The target is a YCII-related domain-containing protein from an uncultured Thermomicrobiales bacterium.

Target sequence: MVLLMEARPSSRIGQDKEGVIGMALFAVVLEFSNDTERRGEVRPAHRQYLATLLEEGKLQQSGPFTDDTGALLIYDAADIAEVQEILSNDPYTPAGIIVGATIKEWNVVISRLEDKDKRP

Starting minibinder sequence: MSEEEIERIFEVLKKYKKNDSYAIIPYQILVKKMSKEDKKKLYELFKKNGMDLDDEFIKKIFE

All structures and binding effects described here were predicted by computation, and none was measured.

The first trial made the binder substitution E5N, and predicted affinity rose. In helix 1, E5 had only grazed target P94, whereas N5 rested against that proline and formed a hydrogen bond with target R38. Binder R8 also picked up a salt bridge to target D35. The shorter side chain probably held its polar end at a better distance for meeting the target's arginine. The E5N variant became the current lead.

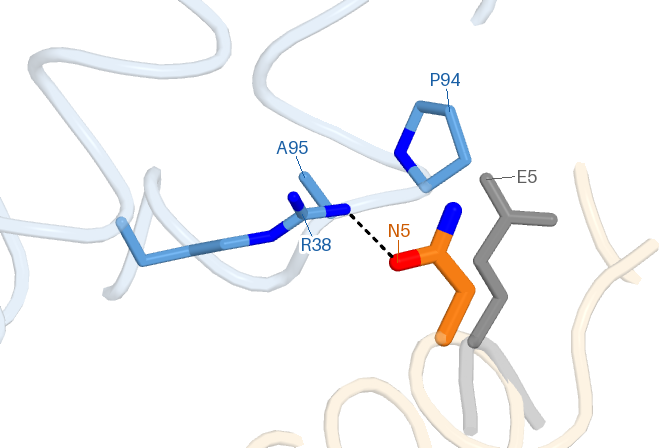
E5N beside target R38, P94 and A95, with the old side chain in gray, the new one in orange and target residues in blue. Throughout, dashed lines are the polar contacts of just the one model drawn; some don't hold up in repeat predictions, and the text doesn't count them.

With K15Q+Y27I, predicted affinity fell. Binder K15 had made only glancing contact with target E31 and V99, but Y27, in helix 2, had lain against target T93 and hydrogen-bonded to the backbone of T93 and I98. The variant could not be placed reliably on the target. Isoleucine has no side-chain group that could make those bonds, so Y27I was the likelier cause, although the two substitutions were not separated. Neither was kept.

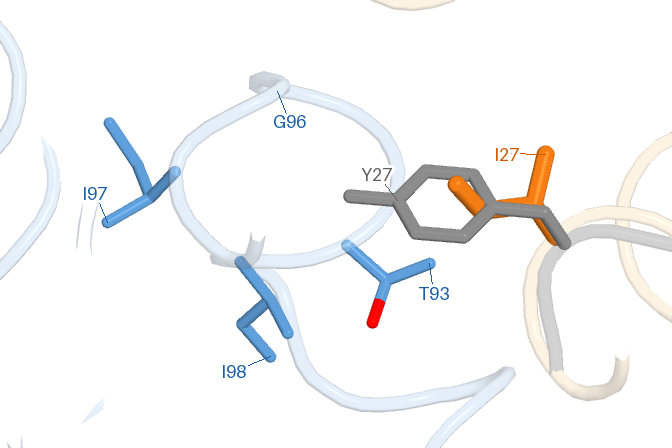
Y27I with target T93, G96, I97 and I98.

N5D left predicted affinity about where it was. The hydrogen bond to target R38 became a salt bridge, and the side chain's packing shifted from target P94 to A95. Elsewhere, binder M1 met target P94, binder V12 met target V99, and binder K15 paired with target E31. These additions brought no clear benefit, perhaps because exposed charges give up favorable interactions with water when they pair. Either short polar residue seemed to suit the position, and the current lead retained N5.

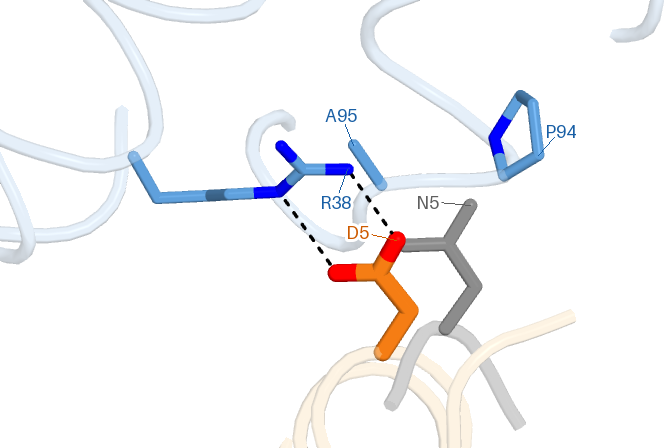
N5D with target R38, P94 and A95.

The next trial, R8K+P26G, lowered predicted affinity. Binder K8 preserved the salt bridge to target D35 and still leaned on target R38, but lost the arginine's contact with target A95. In helix 2, P26 had fitted against target Q84, L87 and S88, while glycine only brushed Q84, S88 and T93. Fresh contacts from binder E4 to target R38 and binder Y22 to target A101 did not compensate, nor did relief of the close approach between like charges at R38. Lost packing at either position could explain the fall, and the pair was dropped.

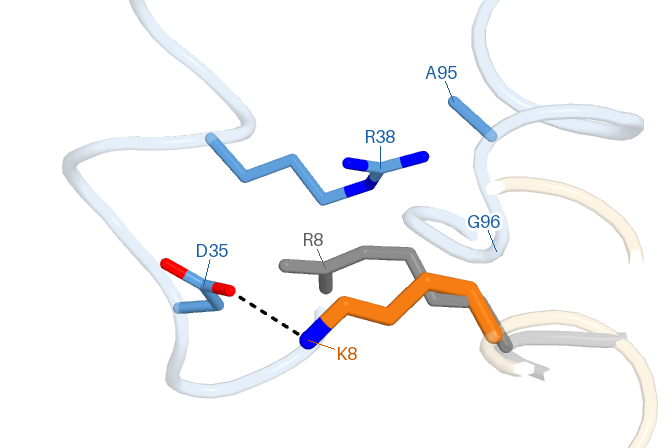
R8K with target D35, R38, A95 and G96.

Predicted affinity fell sharply with Y27N+K33Y. Binder Y27 had bonded to the target backbone, while K33 had formed a salt bridge with target E85 and hydrogen bonds with target S88 and N89. No dependable bound arrangement emerged for the variant. Asparagine was probably too short to stand in for tyrosine, and tyrosine lacked the lysine's positive charge, but the share of each in the loss was unknown. The current lead was unchanged.

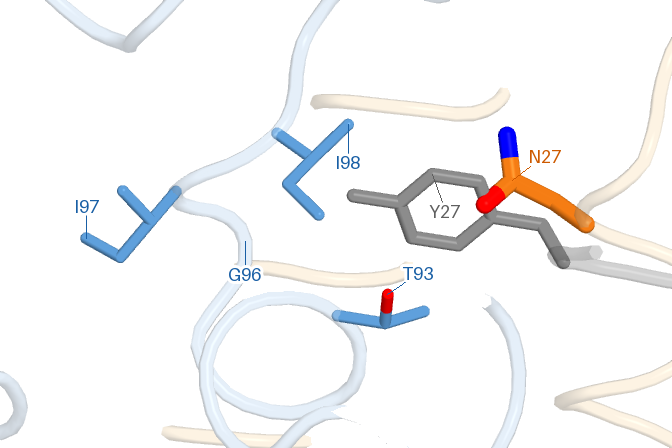
Y27N laid onto the earlier design's pose, with target T93, G96, I97 and I98.

Y27H+L30E also caused a large fall in predicted affinity and was set aside. Binder L30 had covered target T93 and P94, about one helical turn from Y27. The variant's position on the target was uncertain, so its contacts could not be read. Histidine can form hydrogen bonds but has less reach than tyrosine, and glutamate would bring a charge against a nonpolar proline ring. Either change might have disrupted this patch.

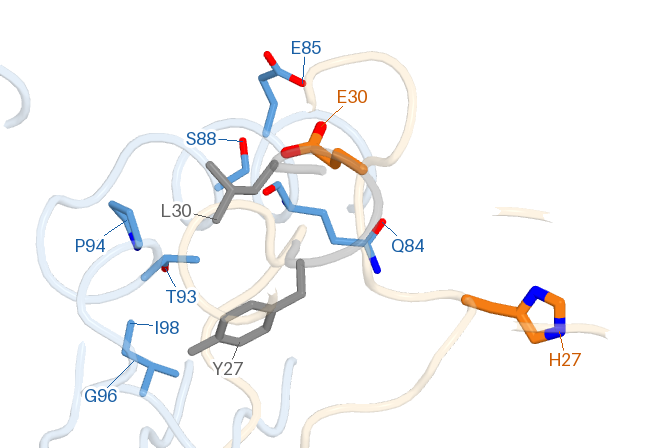
Y27H+L30E laid onto the earlier design's pose, with target residues including S88, T93, P94 and I98.

When A23V+P26I was tried, predicted affinity rose substantially. Binder A23 had touched target A101, whereas V23 lay along target I98, V99 and G100, where a loop runs into a strand. I26 took over the proline's packing against target L87 and S88. Binder Y22 gained contact with target A101 and T102, although binder I29 lost contact with target E85. The larger hydrophobic side chains plausibly filled the interface better, and removing a proline may have relaxed helix 2. The gain belonged to the pair, and both joined N5 in the current lead.

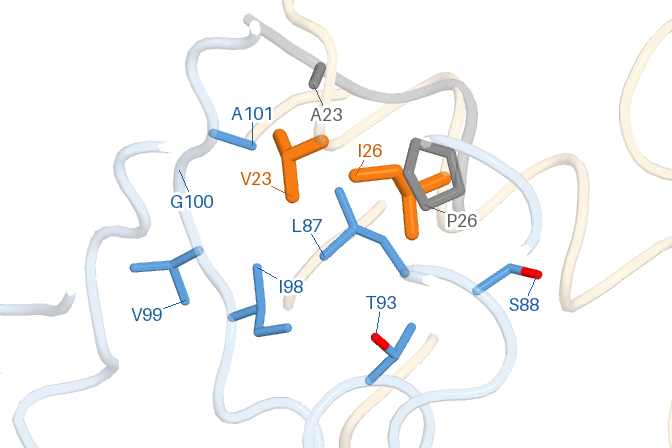
A23V+P26I with target L87, S88, T93 and I98 through A101.

I9L sent predicted affinity steeply down. In helix 1, I9 had sat against target P94, but L9 made no lasting contact with the target. Binder M1 reached that proline without making up the loss. Isoleucine and leucine are the same size and branch at different carbons, so this site appeared to depend on shape as well as hydrophobicity. I9 stayed.

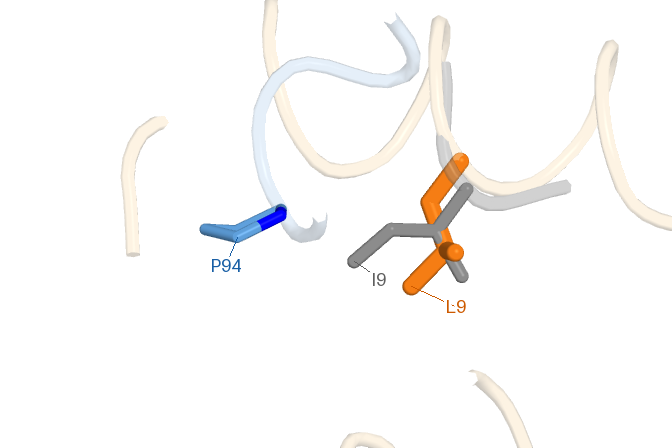
I9L with target P94.

After Y22V, predicted affinity was essentially unchanged. Binder Y22 had spread across target I80, A101, T102 and I103, and valine kept only the contacts with A101 and I103. The ring's additional coverage apparently contributed little on balance. With no clear gain from valine, the current lead kept Y22.

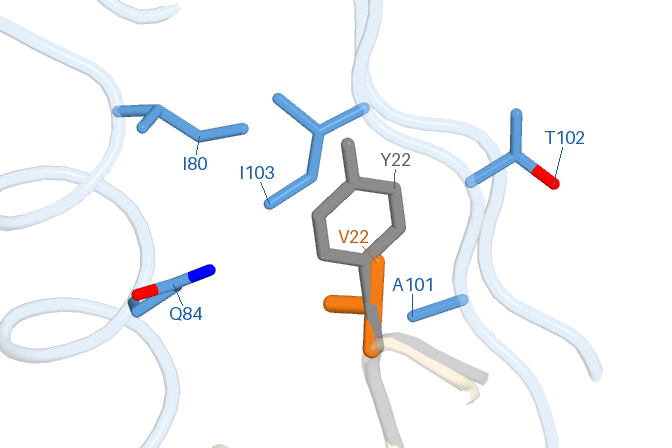
Y22V with target I80, Q84, A101, T102 and I103.

The L30F trial produced a large drop in predicted affinity. Leucine had fitted against target T93 and P94, and with phenylalanine the binder had no well-defined placement. A likely reading was that a larger, rigid ring did not fit the available space, even though it kept the position hydrophobic. L30 was retained.

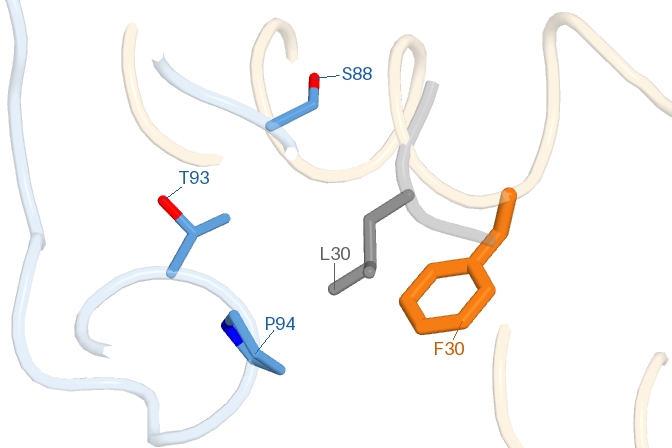
L30F with target S88, T93 and P94.

With Y27R alone, predicted affinity fell heavily. Tyrosine had combined packing on target T93 with hydrogen bonds to the backbone of T93 and I98, whereas the arginine variant gave no trustworthy complex. Arginine is long and can donate hydrogen bonds, but it is also flexible and charged. This isolated substitution suggested that the site favored a neutral ring holding a hydroxyl in a set position. Y27 remained in the current lead.

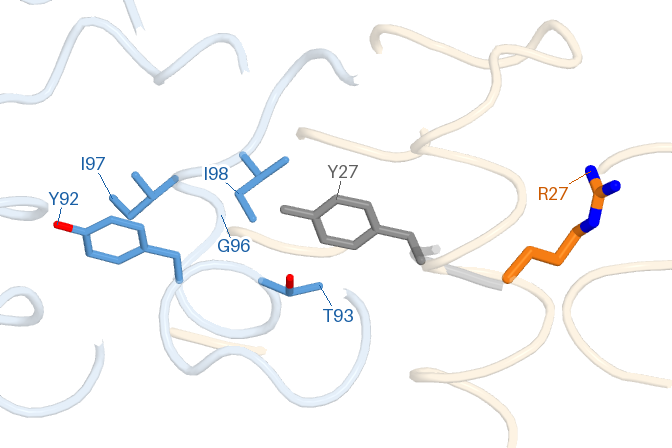
Y27R laid onto the earlier design's pose, with target Y92, T93, G96, I97 and I98.

N5Y lowered predicted affinity. Binder Y5 lay against target P94 and A95, but the asparagine's hydrogen bond to target R38 was gone. Taken with the glutamate and aspartate results, this implied that a short polar side chain engaging R38 was worth more here than added bulk. The substitution was discarded.

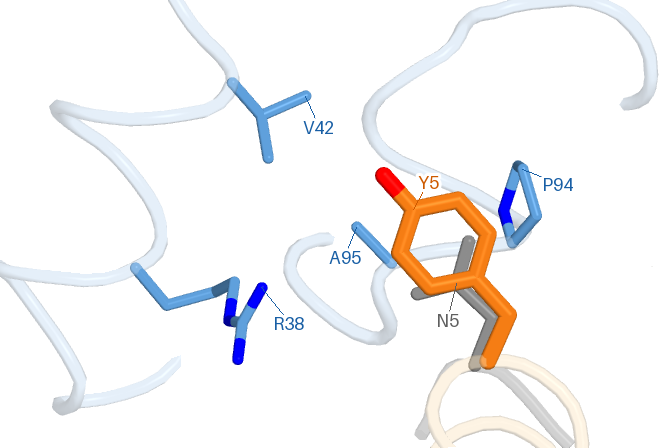
N5Y with target R38, V42, P94 and A95.

For E4L+Y27W, predicted affinity fell a long way. Binder E4 had formed a salt bridge with target R38 in the current lead, which leucine could not do. Tryptophan kept binder position 27 aromatic, but was bulkier and lacked the hydroxyl suited to the target backbone. The bound arrangement was too uncertain to show new contacts, and either substitution could have contributed. Neither was carried forward.

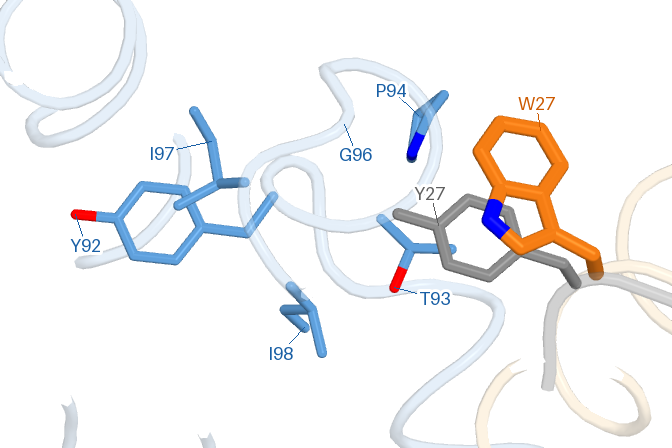
Y27W with target Y92, T93, P94 and G96 through I98.

Y22Q raised predicted affinity. Like valine, glutamine kept the contacts with target A101 and I103 and gave up those with I80 and T102, but it also formed a hydrogen bond with target Q84. Since valine had made no real difference, that bond was the most plausible source of the gain. Q22 entered the current lead.

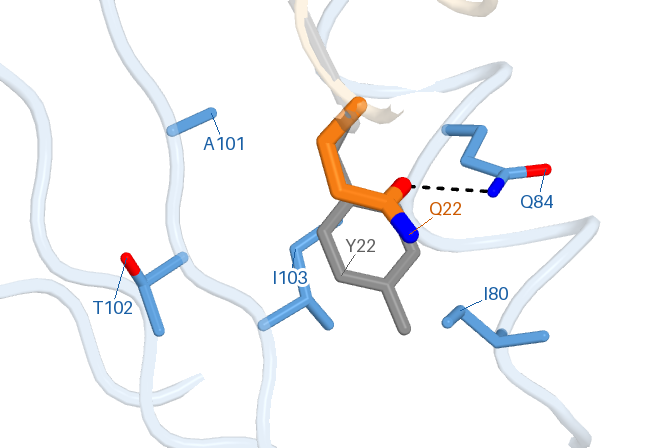
Y22Q with target I80, Q84, A101, T102 and I103.

With Y16Q+I24V, predicted affinity rose again, and both substitutions were kept. Binder Y16, in a loop, had made no persistent target contact, and Q16 only skimmed target V99. Position 24 in helix 2 had no stable contact with the target before or after. The contacts did not explain the rise or show which substitution mattered.

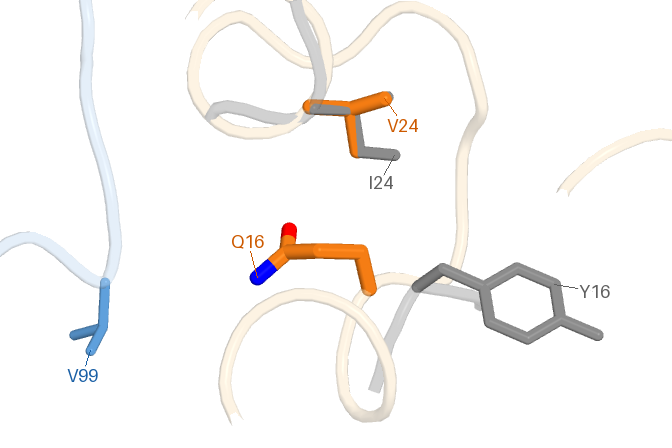
Y16Q+I24V with target V99.

K15R+I61V brought a steep fall in predicted affinity and was rejected. Neither binder position, 15 in helix 1 or 61 in helix 4, engaged the target consistently before or after, yet the salt bridge from binder E4 to target R38 disappeared. An indirect effect on how the binder's helices sat together was possible, but the contacts did not establish a cause.

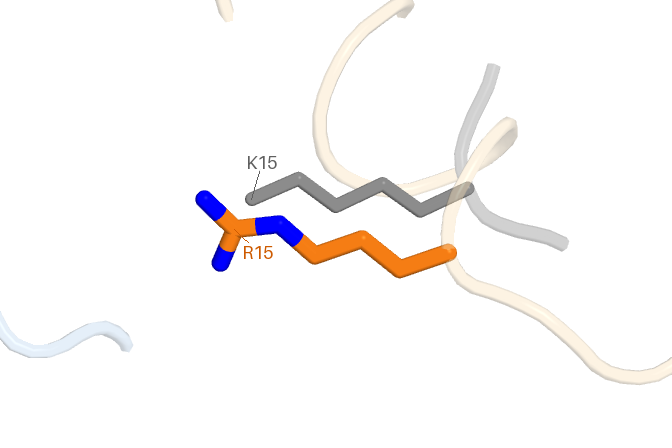
K15R, with no target residue near enough to be drawn.

The best design overall was therefore the one reached with Y16Q+I24V. It carried E5N+Y16Q+Y22Q+A23V+I24V+P26I, its predicted affinity was far above that of the starting design, and its interface was modelled with confidence.

Final sequence: MSEENIERIFEVLKKQKKNDSQVVIIYQILVKKMSKEDKKKLYELFKKNGMDLDDEFIKKIFE

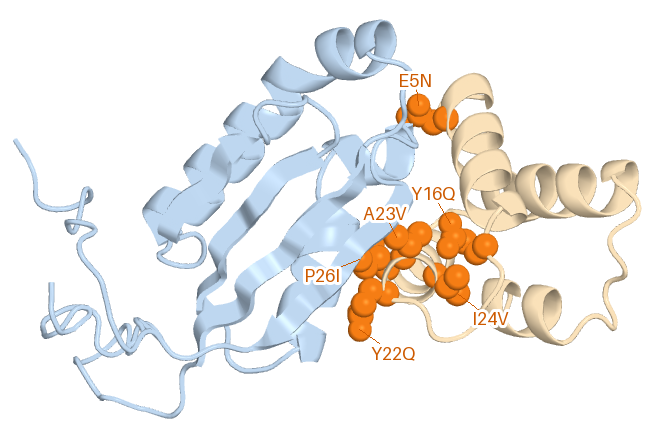
The whole final complex, with the target in pale blue, the binder in pale orange and side chains that differ from the start as orange spheres.

For this target, the predictions favored two binder helices gathered around the target stretch from T93 to A101. On helix 1, they preferred a short polar residue at position 5, asparagine or aspartate, to engage target R38, and isoleucine at 9 against target P94. Binder V12 covered target G96 and V99, while binder E4 and R8 supplied charges complementary to target R38 and D35, respectively.

On helix 2, the predictions favored tyrosine at 27 for bonding to the target backbone, leucine at 30 over target T93 and P94, and glutamine at 22 to reach target Q84. The branched hydrophobic residues V23 and I26 were favored as a pair. Binder I25 and I29 lined the target helix around Q84, and binder K33 paired with target E85, although none of these three was tested alone.

The models argued against replacing binder Y27, putting an aromatic ring at 5 or 30, and making the paired change to smaller residues at 8 and 26. They also discouraged assuming that a conservative substitution is safe, since both I9L and K15R+I61V greatly reduced predicted affinity.